Biochemist: The target is the immunity protein 35 domain-containing protein from Catenulispora sp.

Target sequence: MPLETALPLDPAAPAAVLPPGAERESVLSYLRSAAQILITTAKAPDVFAAEAGDIVPMGLRSDGAWVWTDAHGYYLDRYGIVTDQAFLEHIRRREYVCAQLDTEACAAVLDQFYTAGEAI

Starting nanobody, numbered sequentially: QVQLVESGGGLVQAGDSLRLSCAASGLTSRIHRMGWFRQAPGREREFVASINDGGTTSYGTDSVKGRFAISRDNAKNTMYLQMNSLKPEDTAVYYCAAIVLDEDGLFYAYWGQGTQVTVSS

Folding the sequences together gives this model.
């Protein structure tokens, strides 16, 4: 199965915003309930509040079809921002039900992610 | 605690070769994957190459493919990056990274401090 990676925030591009409400909460729950396929203490600056320092979490998560970072949840939670419209459509097609991965599935996704040449 | 230490960087001329090493210590578990990243001033960190515990390799851009070779000694927990035909655009701080599977089945990422590679024309 091809593995997709959600696009990171591009501060130079227009960003779609999910308004407060049921869909934002469902997407946020989806993003945050998925298996952590890679844990790290590394953090990035918030592109809209760089003076706050490195506060954006960068762990990797997956539902088996997509990989994203905890930054996606951070920007959705704090700003309502959705950085990848194809990823949002994927979550919608899943009806906001996130597939859960065991350790073996996490290892497989992680290996596929890095074999495809994706970078954290 | 896991530590990664890079070595082998330096100042060289265009066309020269360098071999970077990354030694891992403080491990209680097997390293699942190791890789090299680089960062030039004012640019984002860029993936260079990785190798898993089975020896499968991956390379970032076509510009490094064919000039760089990653290898790994699992018994020594050491990874190498052979860099041939170096160009000024390869100038960067090179970081090693490792993904370690702990006893509880969780994957953790660790980073080295980086080693400077400078290629003058």
């Amino acid at each position: 199965m091809p593995l997709e990676t959600a696009l990171p925030l591009d501060p130079a591009a227009p960003a779609a915003v999910l308004p407060p409400g049921a869909e934002r909460e469902s997407v946020l729950s989806y993003l945050r309930s998925a298996a952590q396929i890679l844990i790290t203490t590394a953090k990035a600056p918030d592109v809209f509040a760089a003076e706050a320092g490195d506060i954006v979490p960068m762990g990797l998560r997956s539902d088996g079809a997509w990989v994203w970072t905890d930054a996606h949840g951070y920007y959705l939670d704090r700003y309502g921002i959705v950085t990848d419209q194809a990823f949002l459509e994927h979550i919608r097609r899943r009806e906001y039900v996130c597939a859960q991965l065991d350790t073996e599935a996490c290892a497989a996704v992680l290996d596929q992610f890095y074999t495809a040449g994706e970078a954290i | 605690q896991v530590q990664l230490v890079e070595s082998g960087g330096g100042l060289v001329q265009a066309g020269d070769s360098l071999r970077l090493s990354c030694a891992a210590s403080g491990l209680t578990s097997r390293i699942h994957r190791m890789g090299w990243f680089r960062q030039a001033p004012g640019r984002e960190r860029e993936f260079v190459a990785s190798i898993n515990d089975g020896g499968t390799t991956s390379y970032g851009t076509d510009s490094v493919k064919g000039r760089f070779a990653i290898s790994r000694d699992n018994a020594k927990n050491t990874m190498y990056l052979q860099m041939n035909s170096l160009k000024p655009e390869d100038t960067a701080v090179y970081y090693c990274a490792a993904i370690v599977l702990d006893e509880d089945g969780l994957f953790y990422a660790y980073w080295g401090q980086g080693t400077q590679v400078t290629v003058s024309s």

Structural biologist: All structures and binding changes here are computed predictions, with no measurement to confirm them.

Biochemist: The first mutant has tyrosine in place of His32 in CDR1, plus histidine in place of Phe107 and leucine in place of Ala109 in CDR3. What do the original residues touch?

Structural biologist: His32 hydrogen-bonds to the target's Asp111. Phe107 lies against target Leu38, Cys106, Ala107 and Leu110, Ala109 against Leu38, and both form backbone hydrogen bonds with Ile39. The modelled interface improves, making this mutant the parent sequence. The pose shifts: Tyr32 adds target Tyr114 and Leu109 adds Thr40, while His107 gives up Leu38 and Cys106, and the binder's Arg33 loses its Asp111 salt bridge but reaches Ile120. The added packing may help, though no single swap can take credit.

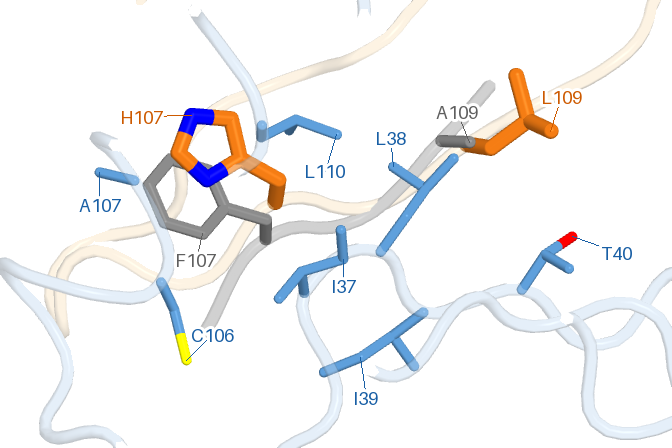
Histidine at 107 and leucine at 109 near target Leu38, Ile39, Thr40 and Leu110, with old side chains gray, new ones orange and target residues blue. The close-ups each come from a single predicted structure, whose polar contacts are dashed; some don't hold up in repeat predictions, and the text doesn't count them.

Biochemist: What about isoleucine in place of His107?

Structural biologist: His107 pairs with the target's Ile39 backbone and rests on helix residues Ala107 and Leu110. Computed binding goes down. Isoleucine adds target Cys106, but the pose moves and Tyr32 loses Asp111 and Tyr114, which probably outweighs that contact.

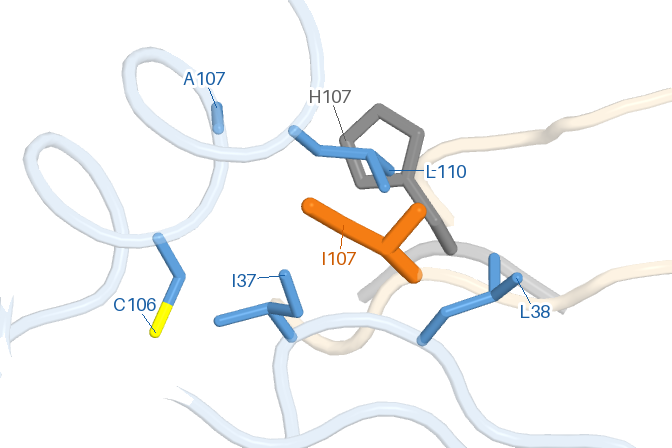
Isoleucine at 107 beside target Cys106, Ala107 and Leu110.

Biochemist: And valine in place of Arg33, leucine in place of Ala97 and serine in place of Leu109?

Structural biologist: Arg33 touches target Tyr114 and Ile120, Ala97 touches Ile120, and Leu109 covers Leu38 and Thr40. The predicted loss is large, with no reliable pose. Shortening two packing side chains may contribute.

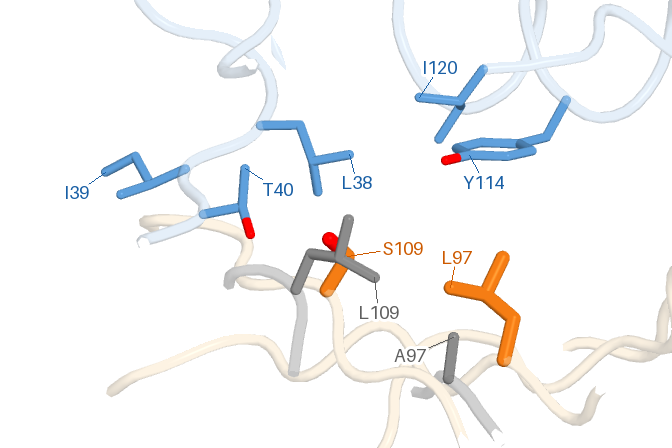
Serine at 109 and leucine at 97 near target Leu38, Thr40 and Ile120.

Biochemist: Within CDR3, how about leucine in place of Ile99 and serine in place of Leu106?

Structural biologist: Ile99 sits against the target's Leu38, Tyr114 and Ile120, and Leu106 against Ile39. This mutant badly underperforms in silico, and its placement is uncertain. Altered shape at 99 or lost hydrophobic surface at 106 could be responsible.

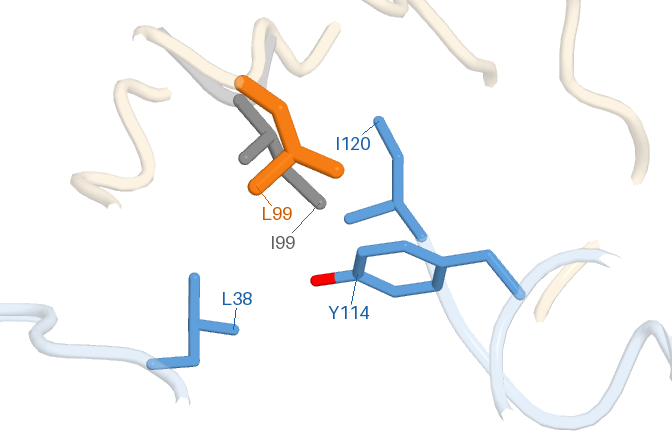
Leucine at 99 with target Leu38, Tyr114 and Ile120.

Biochemist: Tryptophan in place of Gly105?

Structural biologist: Gly105 only grazes target Thr103. The swap is predicted to be severely damaging, leaving no dependable model of the complex. The loop may need glycine's backbone freedom, or lack room for a large ring.

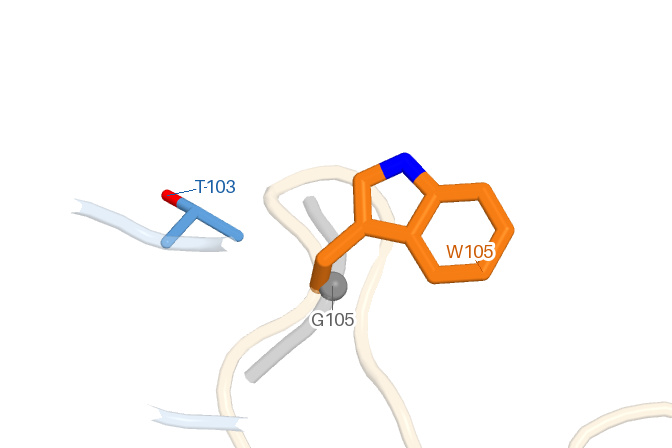
Tryptophan at 105 near target Thr103.

Biochemist: Lysine in place of Arg33?

Structural biologist: Arg33 spans the target's Tyr114 and Ile120. Computed binding falls. Lysine keeps Tyr114 but loses Ile120, so positive charge alone seems insufficient, and arginine's reach probably matters.

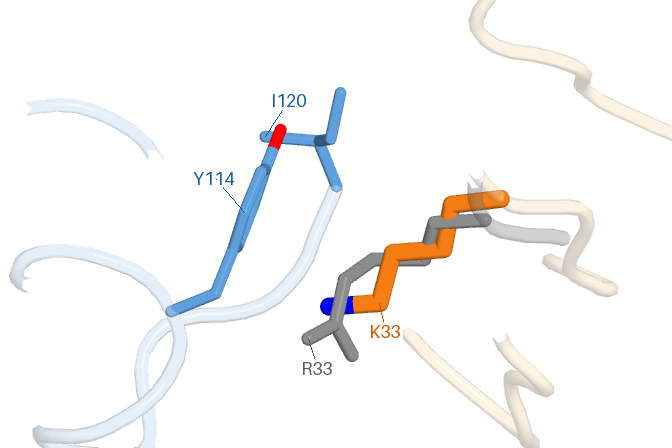
Lysine at 33 with target Tyr114 and Ile120.

Biochemist: What does glycine in place of Ser29 do?

Structural biologist: This CDR1 serine has no consistent contact with the target. The result is a predicted gain, and Gly29 joins the parent sequence. Glycine makes no lasting contact either, so the contacts don't explain it.

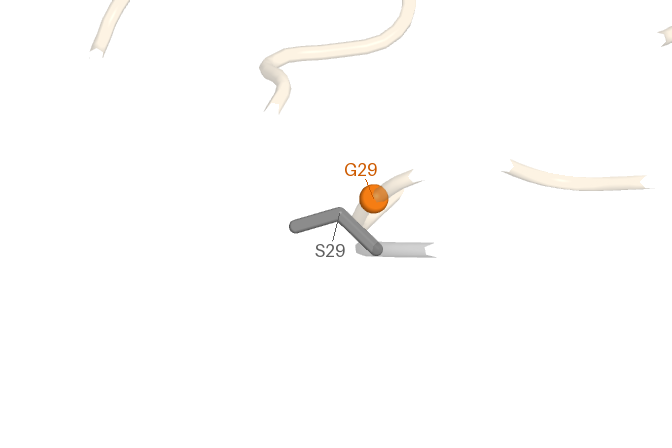
Glycine at 29, with no target residue close enough to draw.

Biochemist: Threonine in place of Ile99?

Structural biologist: Ile99 bridges target Leu38, Tyr114 and Ile120. The modelled interface deteriorates sharply. Threonine retains only Leu38; smaller and more polar, it apparently cannot fill this hydrophobic space.

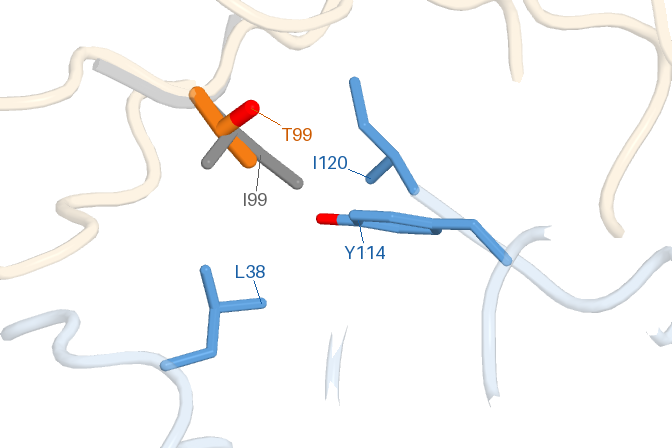
Threonine at 99 with target Leu38, Tyr114 and Ile120.

Biochemist: And proline in place of Arg33?

Structural biologist: The arginine's contacts are again target Tyr114 and Ile120. Computed binding drops steeply, and no convincing pose emerges. Proline lacks the reach and may also distort CDR1.

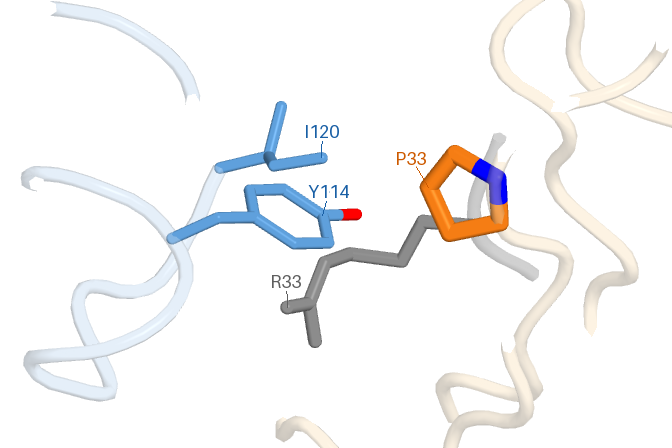
Proline at 33 near target Tyr114 and Ile120.

Biochemist: Phenylalanine in place of Leu109?

Structural biologist: Leu109 touches target Leu38 and Thr40, and its backbone hydrogen-bonds to Ile39 and Thr40. The swap is predicted to be tolerated, with about no change, so the parent keeps leucine. Phenylalanine preserves those contacts and touches Ile120, suggesting that either large hydrophobic residue fits.

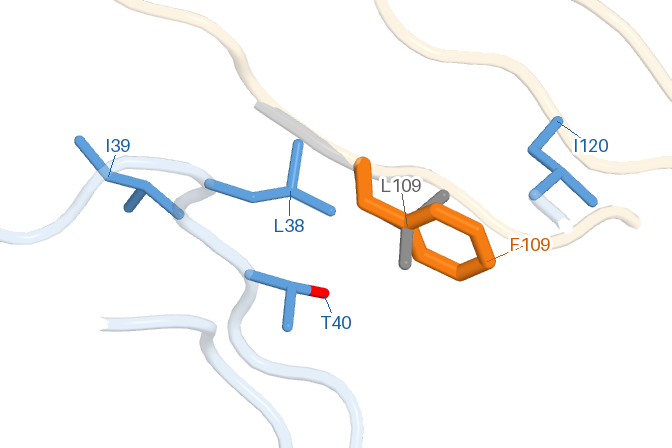
Phenylalanine at 109 with target Leu38, Thr40 and Ile120.

Biochemist: Take tryptophan in place of Tyr32, asparagine in place of Tyr108 and serine in place of Leu109.

Structural biologist: Tyr32 engages the target's Asp111 and Tyr114, Tyr108 leans on Ile39, and Leu109 on Leu38 and Thr40. A large loss is predicted, without a trustworthy pose. Two small polar residues may cover the target's hydrophobic strand poorly, though tryptophan could share the blame.

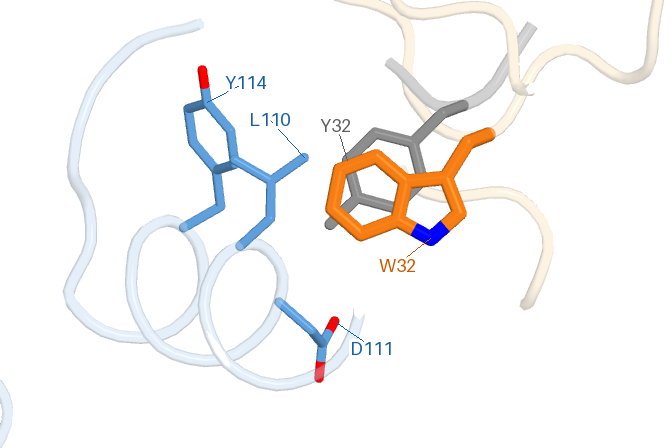
Tryptophan at 32 near target Leu110, Asp111 and Tyr114.

Biochemist: Tyrosine in place of Arg33, with lysine in place of Leu109?

Structural biologist: Arg33 meets target Tyr114 and Ile120; Leu109 meets Leu38 and Thr40. The pair underperforms in silico. Lys109 gains a hydrogen bond to the Ile120 backbone but stops packing against Thr40, while Tyr33 misses Ile120 and Tyr32 no longer touches Tyr114. The lost packing probably costs more than the bond returns.

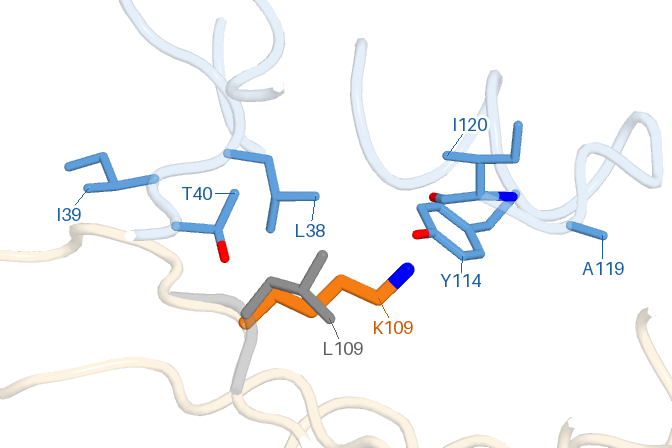
Lysine at 109 with target Leu38, Thr40 and Ile120.

Biochemist: Tryptophan in place of His107 and glycine in place of Leu109?

Structural biologist: Both original residues pair with the target's Ile39 backbone, with His107 facing Ala107 and Leu110, and Leu109 facing Leu38 and Thr40. Computed binding goes far down, and the docking is unresolved. Crowding at 107 or a gap at 109 could unsettle that pairing.

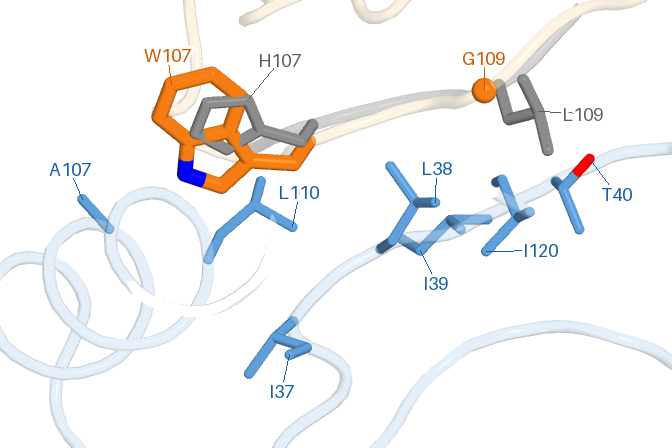
Tryptophan at 107 and glycine at 109 near target Leu38, Ile39 and Leu110.

Biochemist: How about proline in place of Gly105, phenylalanine in place of His107 and serine in place of Tyr108?

Structural biologist: Gly105 brushes target Thr103, His107 contacts Ile39 and the helix, and Tyr108 covers Ile39. The combination is predicted to be highly damaging and yields no credible pose. The starting design docks with Phe107, so I suspect the stiff proline or the missing ring at 108.

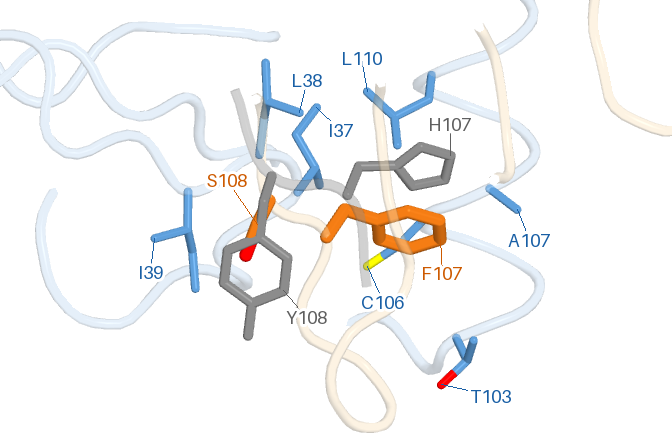
Phenylalanine at 107 and serine at 108 near target Ile39, Ala107 and Leu110.

Biochemist: Lysine in place of Arg33, arginine in place of Tyr108 and valine in place of Leu109?

Structural biologist: The parent residues touch target Tyr114 and Ile120, Ile39, and Leu38 and Thr40, respectively. This mutant underperforms by a wide margin in silico, with no settled pose. Lys33 alone is already unfavorable; added charge and reduced bulk along the hydrophobic strand may compound that.

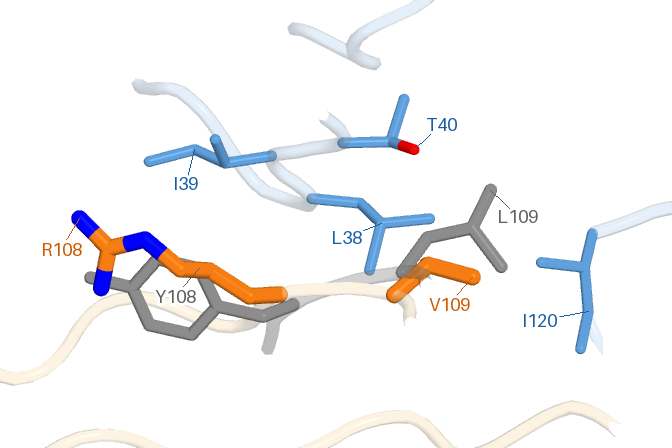
Valine at 109 and arginine at 108 near target Leu38, Ile39 and Thr40.

Biochemist: Lysine in place of Ala97 and phenylalanine in place of Tyr108?

Structural biologist: Ala97 now scarcely reaches target Ile120, and Tyr108 rests on Ile39. The predicted gain is large, and both swaps enter the parent sequence. Lys97 forms a salt bridge with target Glu118, hydrogen-bonds to Tyr114 and the Ile120 backbone, and packs against Ile120. The binder's Arg33 also pairs with Glu118, and its framework Phe37 gains Glu118 and Ala119. Phe108 simply keeps Ile39. Lysine anchoring this acidic tail looks the likelier cause, but neither swap appears alone.

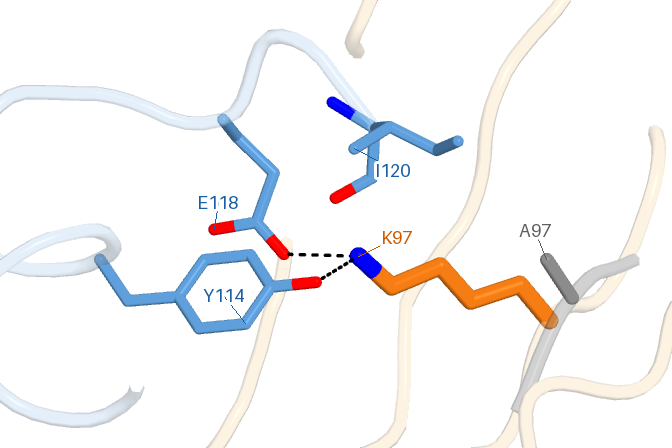
Lysine at 97 with target Tyr114, Glu118 and Ile120.

Biochemist: And tyrosine in place of Ser50, phenylalanine in place of Gly105 and proline in place of Leu109?

Structural biologist: Ser50 in CDR2 hydrogen-bonds to target Glu118, Gly105 skims Thr103, and Leu109 touches Leu38, Thr40 and Ile120 while pairing with the Ile39 backbone. The modelled interface deteriorates drastically, and no pose is reliable. Proline has no amide hydrogen for backbone pairing, and either new ring might crowd its surroundings.

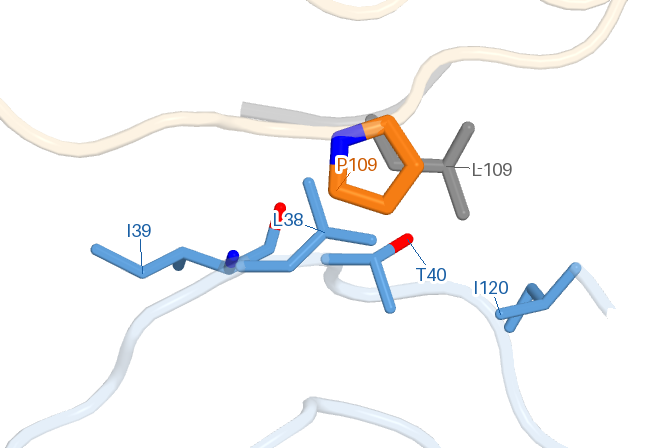
Proline at 109, laid onto the parent's pose, near target Leu38, Ile39, Thr40 and Ile120.

Biochemist: Which design comes out best overall?

Structural biologist: The one carrying Gly29, Tyr32, Lys97, His107, Phe108 and Leu109. It far outperforms the start in silico, with a confidently modelled interface.

Its sequence: QVQLVESGGGLVQAGDSLRLSCAASGLTGRIYRMGWFRQAPGREREFVASINDGGTTSYGTDSVKGRFAISRDNAKNTMYLQMNSLKPEDTAVYYCKAIVLDEDGLHFLYWGQGTQVTVSS

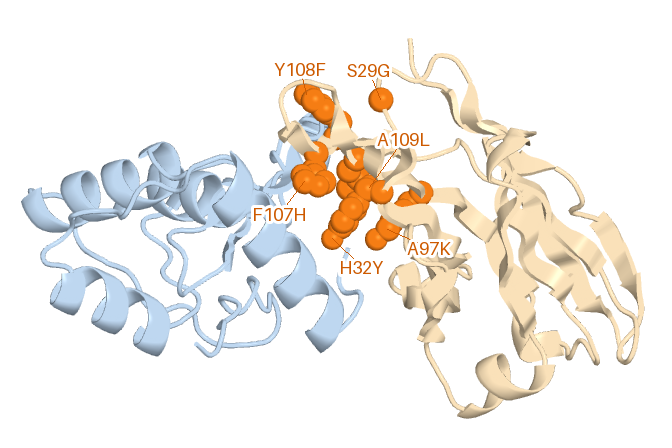
The whole final complex, with the target pale blue, the binder pale orange and side chains that differ from the start as orange spheres.

Biochemist: So what does this target want from a binder?

Structural biologist: The predictions favor a CDR3 that pairs with the target's Ile39 backbone through positions 107 and 109, supported by hydrophobic side chains: Ile99 against Leu38 and Tyr114, Leu106 and Phe108 against Ile39, and leucine or phenylalanine at 109. On the target's helix, they favor the binder's His107 against Ala107 and Leu110, and its Tyr32 bonding to Asp111. Around target Glu118, they favor the long, positive Arg33 and Lys97, with Ser50 adding a hydrogen bond and Phe37 and Phe47 packing alongside. Glycine is preferred at 29, for unclear reasons.

They argue against replacing Arg33, threonine at 99, isoleucine at 107 and bulk at 105. Small polar residues at 106, 108 and 109, and proline in CDR3, also look unfavorable, though that evidence comes only from combined swaps.